The target was a transcriptional repressor from a Patescibacteria bacterium, possibly just one domain of it.

Target sequence: MHDEPLDAAYYQDLLREHELSVTPFRVKLLKLLAKLSVPLSVQNIAAKFDEAVDKVTLYRNLEAFEHAGLVCRMYFNGQEALYEQRFTDHHHHHLICTNCGRIEDVAGCSIETPRTGSGFKINHHHLEFYGLCHECQLKKQGII

Starting nanobody, numbered sequentially along the chain: EVQLVESGGGLVQAGGSLRLSCVASGIIISLHQLAWYRQPPGNERDWVATIKDDLIVYADSVKGRFTVSRDNAKNTLYLQMNSLEPEDTATYYCWDYDSKIWGQGTLVTVSS

Here is the predicted structure of the unmutated complex.
């Protein structure tokens, strides 16, 4: 289990780095997401809060986080959208340059995983894309 | 100031093994994206492997033979090289993508 390292200041800085306004709800939501080891639906995320949470508000913030690259939206077996945090290294999608080895994190994604007829419970995944970073493309073309 | 210092190079026969070290100062190695590169005699520097957090990726030419590891307490990056071939002869460099600093390099010579 990944230790929860930090106080509110860490999550406030994380929101600022991703150009999101800082609110107590967003900080609390990020703290919750950092503890989760599996993707969850809006309904199941809401159930993790001690107090009742408006699902529309939760969905809008998760959507904002997805657009900012802090969460990944995915669909298991064609079911409702599930959300997984992407601000720790254990759940990131990566772009890998095969020429210079540069690794870049993927911002924003939507994933549909394989259906499990056996009842297999999917807990996490890795996704890596290989190619050429922009700089290596320019060097290969002689532009720089 | 950031400094990377490679060591562990030398002469080894084909099929042999060697472990290189890259000791860092001025950075915390676990917080940086780092790589091993190599420069064969008379050629350009080639990427060998990259480590970022828990992710390690290798060039196709070294997959299955080379292993990257990190000792955070010693602030040191390692390259374990097995099943060495004469084509692995090169000066090996440590590279920090974040600070854009190279080490001075350590020479590896693989004899046939």
């Amino acid at each position: 289990m990944h230790d929860e390292p930090l106080d509110a200041a860490y999550y406030q800085d994380l929101l600022r780095e991703h150009e999101l306004s800082v609110t107590p709800f967003r900080v609390k939501l990020l703290k919750l997401l950092a503890k989760l080891s599996v993707p969850l639906s809006v309904q199941n995320i809401a159930a993790k809060f001690d107090e009742a949470v408006d699902k529309v508000t939760l969905y809008r913030n998760l959507e904002a986080f997805e657009h900012a690259g802090l969460v990944c939206r995915m669909y298991f077996n064609g079911q409702e959208a599930l959300y997984e945090q992407r601000f720790t290294d254990h759940h990131h999608h990566h772009l890998i340059c095969t020429n210079c080895g540069r690794i870049e994190d993927v911002a924003g994604c939507s994933i549909e995983t394989p259906r499990t007829g056996s009842g297999f419970k999917i807990n996490h995944h890795h996704l890596e894309f290989y190619g050429l970073c922009h700089e290596c493309q320019l060097k290969k073309q002689g532009i720089i | 100031e950031v400094q990377l210092v490679e060591s562990g190079g030398g002469l080894v026969q084909a099929g042999g093994s060697l472990r290189l070290s890259c000791v860092a100062s001025g950075i915390i190695i676990s917080l940086h994206q780092l790589a091993w590169y190599r420069q064969p005699p008379g050629n350009e520097r080639d990427w060998v492997a990259t480590i970022k957090d828990d992710l390690i990726v290798y060039a196709d030419s070294v997959k299955g033979r080379f292993t990257v590891s990190r000792d955070n307490a010693k602030n040191t990056l390692y390259l374990q090289m097995n099943s060495l071939e004469p084509e692995d002869t090169a000066t090996y460099y440590c590279w920090d993508y974040d600070s854009k600093i190279w080490g001075q390099g350590t020479l590896v010579t693989v004899s046939s």

All structures and binding outcomes here were computed, not measured.

## Variant 1

The first variant was T50I/K52H/L55N, and its predicted binding was weaker than that of the starting sequence. All three changes fell in CDR2. Neither sequence could be placed reliably on the target, so there were no contacts to explain the drop.

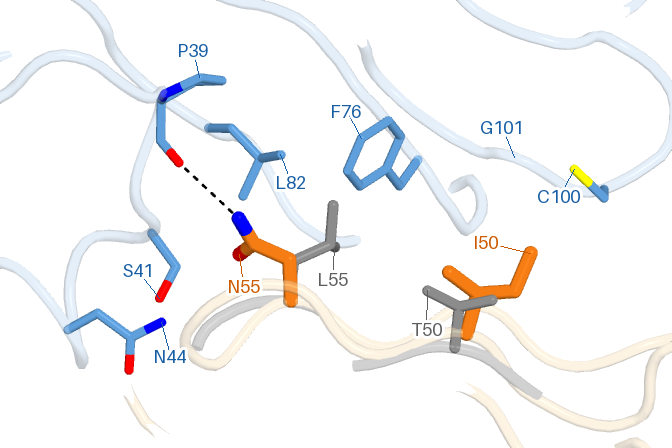
L55N and T50I near target Pro39, Phe76, Leu82 and Gly101, with old side chains gray, new ones orange and target residues blue. Throughout, dashed lines are the polar contacts of just the one model drawn; the text follows the consensus of the predictions, so the two can differ.

## Variant 2

After K52W/D53G, the binder was predicted to hold the target more tightly than the parent sequence did. A credible pose emerged, with CDR2's Trp52 against target Val38, Pro39, His94, Ile103 and Asp105, and Gly53 just grazing Val38, Pro39 and Leu40. A broad aromatic ring plausibly suited this largely nonpolar patch better than lysine, and glycine may have made room, though the two were not tested separately. This became the parent sequence.

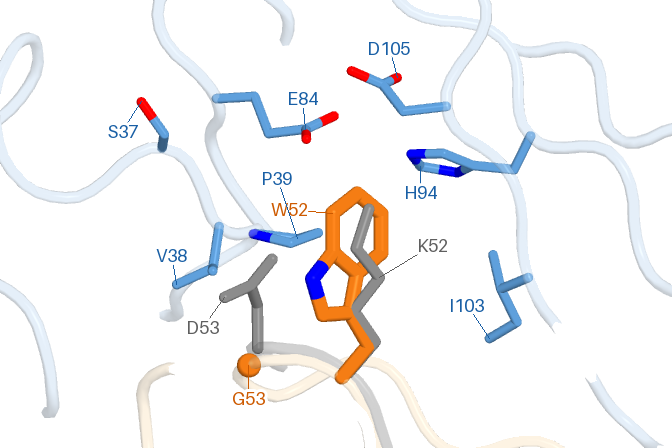
K52W and D53G with target Val38, Pro39, His94, Ile103 and Asp105.

## Variant 3

With I56T, the predicted association seemed to hold. In CDR2, Ile56 had only brushed target Phe76 and Gln79, and threonine brushed Phe76 and Asn77, while binder Val57 picked up target Ile103. Such a peripheral position apparently tolerated a smaller, polar residue. The change was not kept.

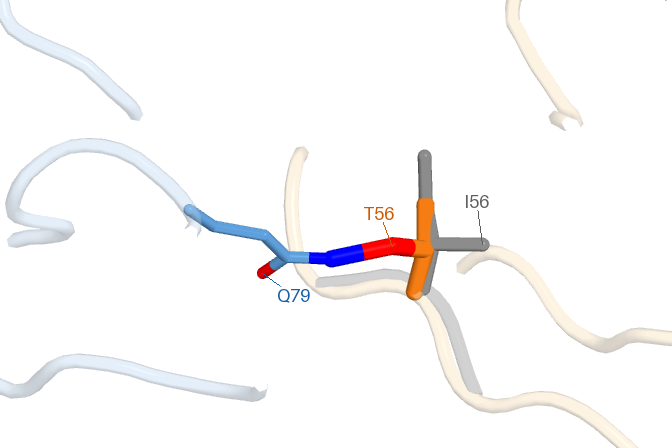
I56T beside target Gln79.

## Variant 4

The model said G53L/L55F greatly weakened the interface, leaving no dependable pose. Binder Leu55 had nestled against target Pro39, Phe76, Leu82 and His94, and Gly53 had lain beside the Val38 to Leu40 loop. Both replacements added bulk, so crowding at either site was plausible.

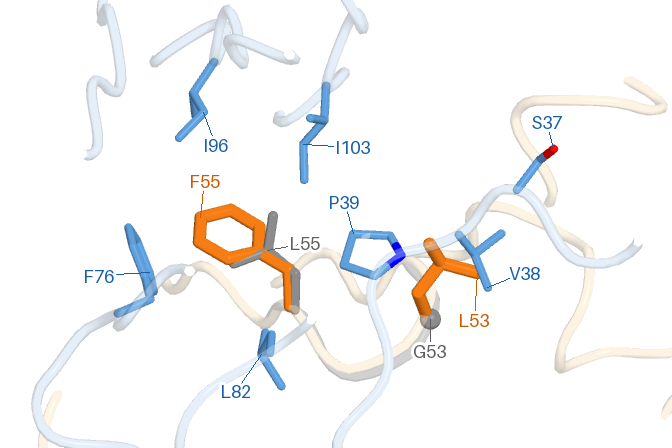
L55F and G53L with target Val38, Pro39, Phe76 and Leu82.

## Variant 5

The binder bearing S30F/Y58S/S99N outperformed the parent sequence in the prediction. In CDR1, Ser30 had scarcely reached target Val38 and Lys48, whereas Phe30 packed against Leu36, Leu40 and Lys48. Binder positions 58 and 99 made no consistent contact before or after. Covering the leucines with a ring was the likeliest explanation, although it was not isolated. All three changes were carried forward.

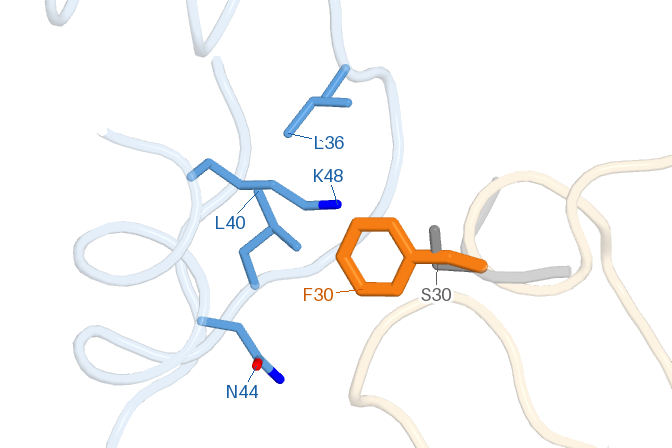
S30F with target Leu36, Leu40, Asn44 and Lys48.

## Variant 6

F30K/L55Y/Y97H sharply weakened predicted binding, and the pose became uncertain. Lys30 put a positive charge where the ring had met the target's leucines and Lys48, and Tyr55 enlarged a well-packed residue. In CDR3, histidine replaced Tyr97, which had hydrogen-bonded to the backbone of target Cys100 and rested on Gly101 and Arg102. Any of these could have contributed.

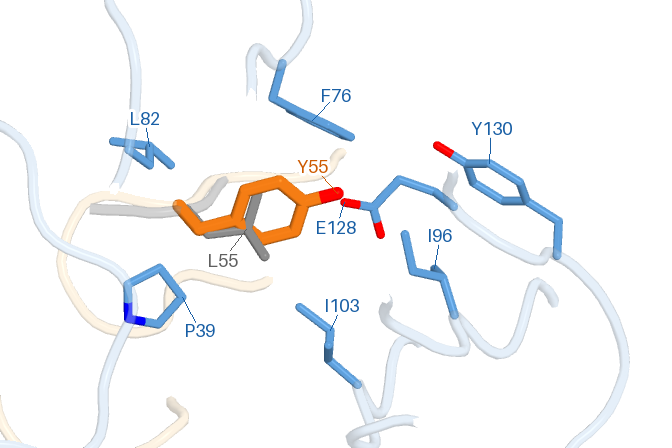
L55Y with target Pro39, Phe76, Leu82, Ile103 and Glu128.

## Variant 7

Next came L31I/L55F/Y97A, whose predicted binding was far weaker than that of the parent sequence. No reliable pose remained. In CDR1, Leu31 had only skimmed target Leu36 and Val38, so the likelier causes were the bulkier residue at binder position 55 and the loss of Tyr97's ring and hydroxyl.

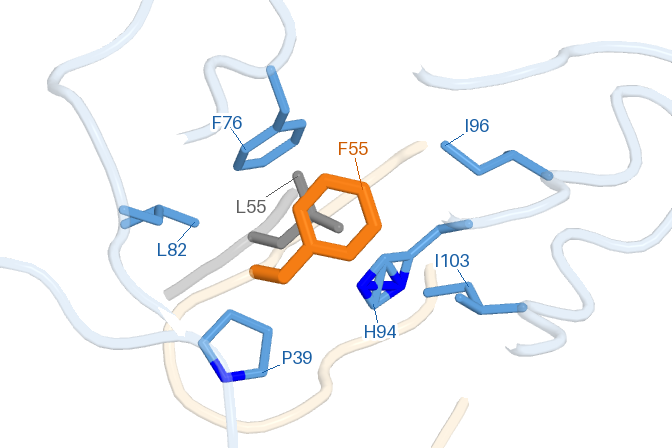
L55F with target Pro39, Phe76, Leu82, His94 and Ile103.

## Variant 8

After H32Y, the binder was expected to grip the target more loosely than the parent sequence did. Neither histidine nor tyrosine at this CDR1 position touched the target consistently, and framework Trp47 even gained packing on target Asn99. The contacts did not explain the loss.

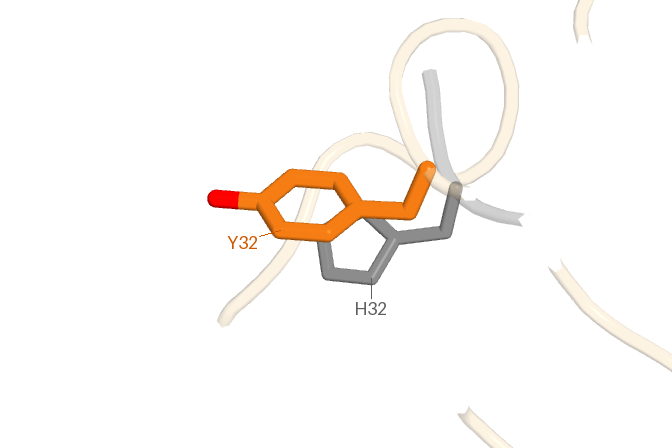
H32Y, with no target residue close enough to draw.

## Variant 9

With D54A/L55F/Y97S, the modelled association seemed to deteriorate badly, and the binder could no longer be placed with confidence. In CDR2, Asp54 had made a backbone-to-backbone hydrogen bond with target Pro39, packed along Leu40, and hydrogen-bonded to Ser41 and Asn44. Alanine had no carboxylate to offer those polar residues, but the changes at binder positions 55 and 97 made the blame impossible to assign.

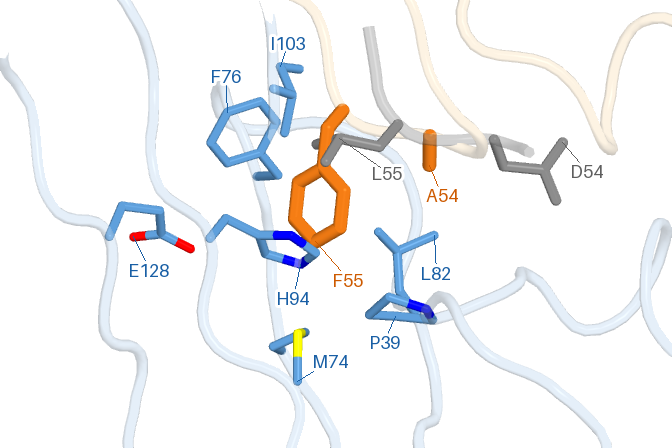
L55F and D54A with target Pro39, Phe76, Leu82 and His94.

## Variant 10

According to the model, L31V/G53D weakened the interface severely, with no trustworthy pose left. Valine shortened a binder side chain that had lightly touched target Leu36 and Val38. Restoring Asp53 put bulk and charge beside target Val38 and Pro39, which suggested, without proving, that glycine had contributed to the earlier gain.

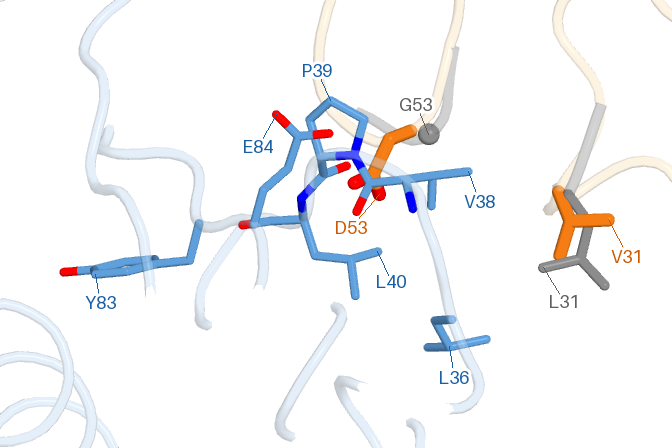
G53D and L31V with target Leu36, Val38, Pro39 and Leu40.

## Variant 11

The binder bearing L55Y alone was predicted to fall far short of the parent sequence. Tyrosine kept leucine's contacts with target Pro39, Phe76, Leu82, His94 and Ile103 and added a hydrogen bond to Glu128, so the contacts themselves did not account for the result. A poor fit for an aromatic ring in this mostly hydrophobic pocket would be consistent with every variant carrying Phe55 or Tyr55.

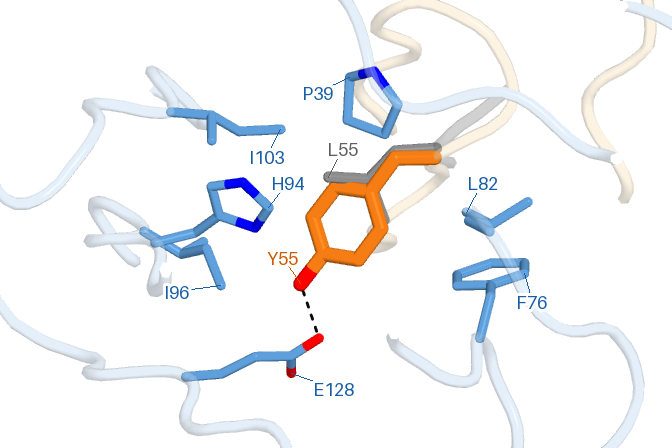
L55Y with target Pro39, Phe76, Leu82, His94 and Glu128.

## Variant 12

D54E/L55F greatly weakened computed binding and left the pose unresolved. Glutamate kept the charge but lengthened the side chain facing target Ser41 and Asn44, while phenylalanine again put a ring in Leu55's pocket. Two neighboring CDR2 residues grew at once, and their effects could not be separated.

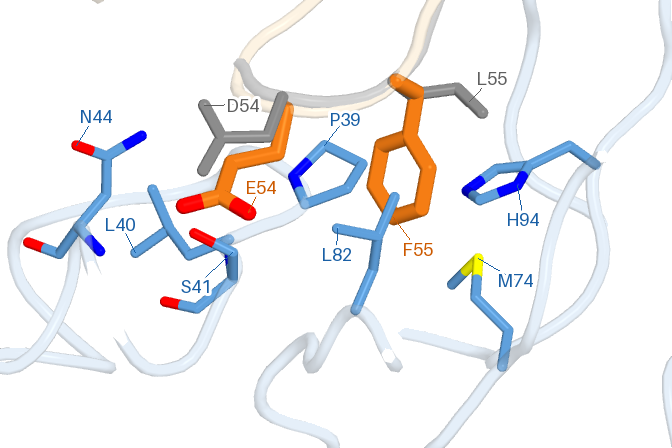
L55F and D54E with target Pro39, Ser41, Asn44 and Leu82.

## Variant 13

For I29S, predicted binding was stronger than that of the parent sequence. This CDR1 position had no steady contact as either residue, but others gained: binder Leu31 packed on target Val38, Gln33 packed on target Arg102, and CDR3's Asp98 formed a salt bridge with that arginine. The effect was presumably indirect, perhaps because a small polar residue let CDR1 settle differently. This became the new parent sequence.

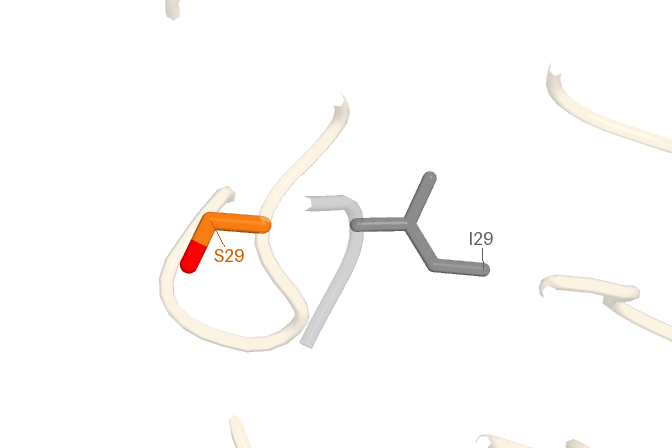
I29S, with no target residue within drawing distance.

## Variant 14

After V57I, the binder was predicted to hold on about as tightly as the parent sequence. In CDR2, Val57 had packed on target Ile96 and Ile103, and isoleucine kept only Ile103. Binder Trp52 traded target Asp105 for His94, and Thr50 lost Ile103. The extra carbon seemed merely to reshuffle the packing, so valine stayed.

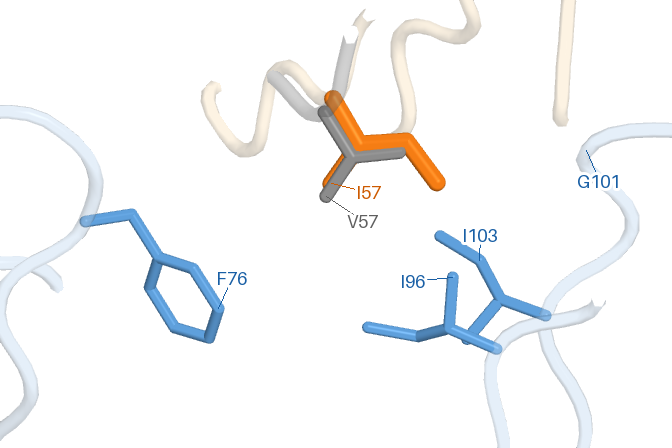
V57I with target Phe76, Ile96, Gly101 and Ile103.

## Variant 15

With L31F/G53S/D98E, the predicted association seemed to deteriorate steeply. Binder Phe31 covered target Leu36 and Val38, as leucine had. Ser53 packed on Val38 and hydrogen-bonded to the backbone of Pro39, but binder Asp54 lost its own backbone bond to that proline, and Glu98 did not keep the salt bridge to target Arg102. Those losses may have outweighed the new bond.

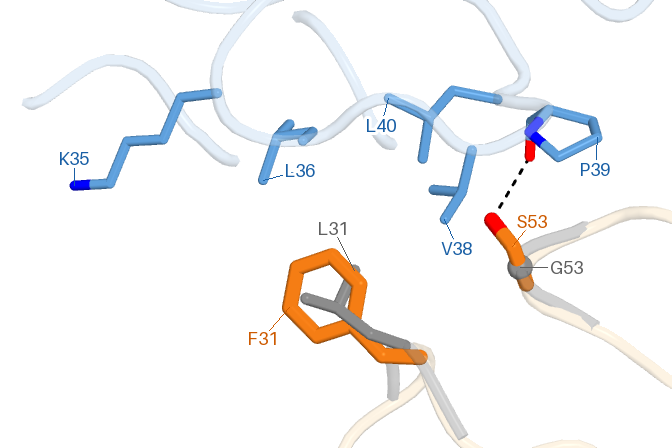
L31F and G53S with target Leu36, Val38, Pro39 and Leu40.

## Variant 16

The model indicated that G53Y/I56L weakened the interface substantially. Both positions had been marginal contacts, and now Tyr53 packed on target Val38 and Leu40, while Leu56 met Gln79 and hydrogen-bonded through its backbone to Asn77. However, binder Leu31 came off target Leu36 and Val38, and Trp52 came off Pro39. The large ring may have displaced these residues, though it was not tested alone.

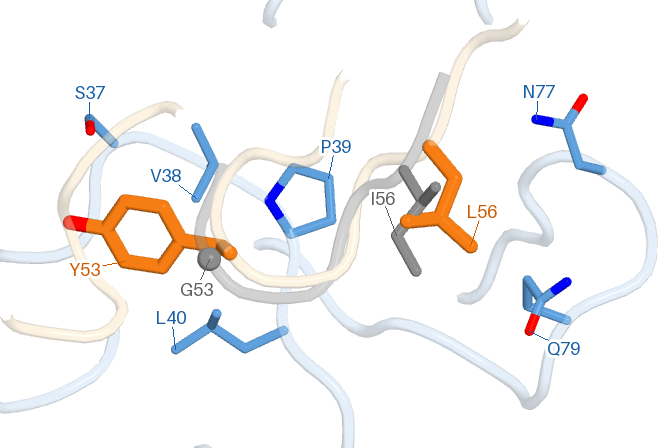
G53Y and I56L with target Val38, Leu40, Asn77 and Gln79.

## Variant 17

The binder bearing only D54E performed far worse than the parent sequence in the prediction. Glutamate kept aspartate's hydrogen bonds to target Pro39, Ser41 and Asn44 and also reached Leu82. Meanwhile binder Leu55 lost Leu82, Tyr97 lost its packing on target Cys100, and Asp98 lost its salt bridge. Keeping those hydrogen bonds with a longer side chain probably shifted the rest of the binder.

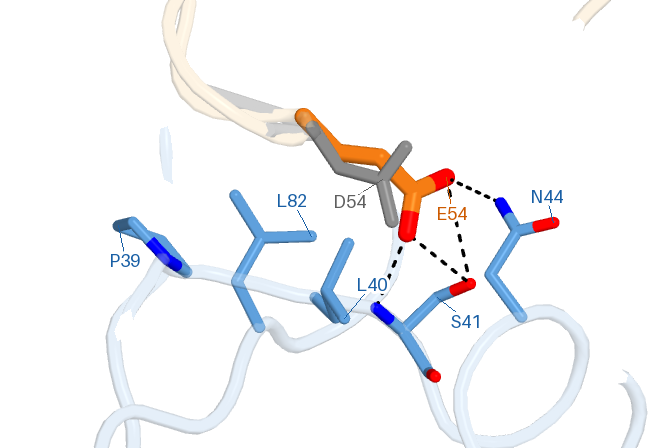
D54E with target Pro39, Leu40, Ser41, Asn44 and Leu82.

## The best design and what the target wanted

The best design was variant 13, carrying I29S/S30F/K52W/D53G/Y58S/S99N. It was predicted to bind far better than the starting sequence, with moderate confidence in the interface.

Final sequence: EVQLVESGGGLVQAGGSLRLSCVASGIISFLHQLAWYRQPPGNERDWVATIWGDLIVSADSVKGRFTVSRDNAKNTLYLQMNSLEPEDTATYYCWDYDNKIWGQGTLVTVSS

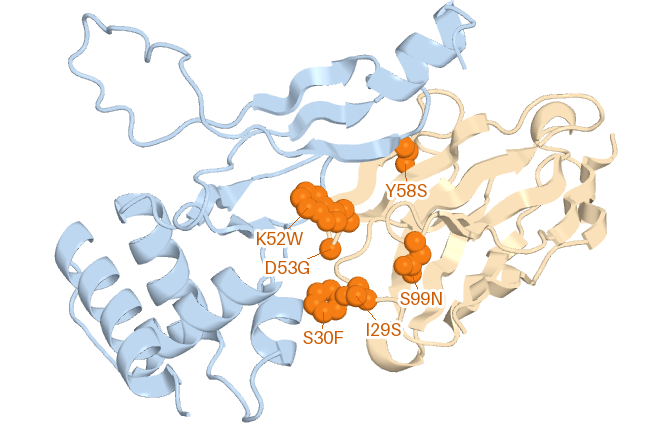
The whole final complex, with the target pale blue, the binder pale orange and side chains that differ from the start as orange spheres.

The predictions favored a closely fitted CDR2: a large aromatic, Trp52, over target Val38, Pro39 and Ile103; glycine at 53; the short carboxylate of Asp54 at target Ser41 and Asn44; and aliphatic Leu55 among target Pro39, Phe76, Leu82 and Ile103. Binder position 57 accepted valine or isoleucine, and 56 tolerated threonine.

In CDR1, they favored hydrophobic Phe30 and Leu31 over the target's Leu36 to Leu40 stretch, with serine preferred to isoleucine at 29. Across the site, binder Gln33, Tyr37, Thr50 and Tyr97 hydrogen-bonded to the target backbone between Cys100 and Ile103, Trp47 packed alongside, and Asp98 paired with target Arg102. None of these six was changed alone.

The clearest things to avoid in the binder were glutamate at 54 and tyrosine at 55 or 32, each of which lowered predicted binding by itself. Phenylalanine at 55, any side chain at 53 and replacements of Tyr97 also fared badly, though only in combination with other changes. Extra bulk at positions 53 to 55 was never favored, even when it added a hydrogen bond.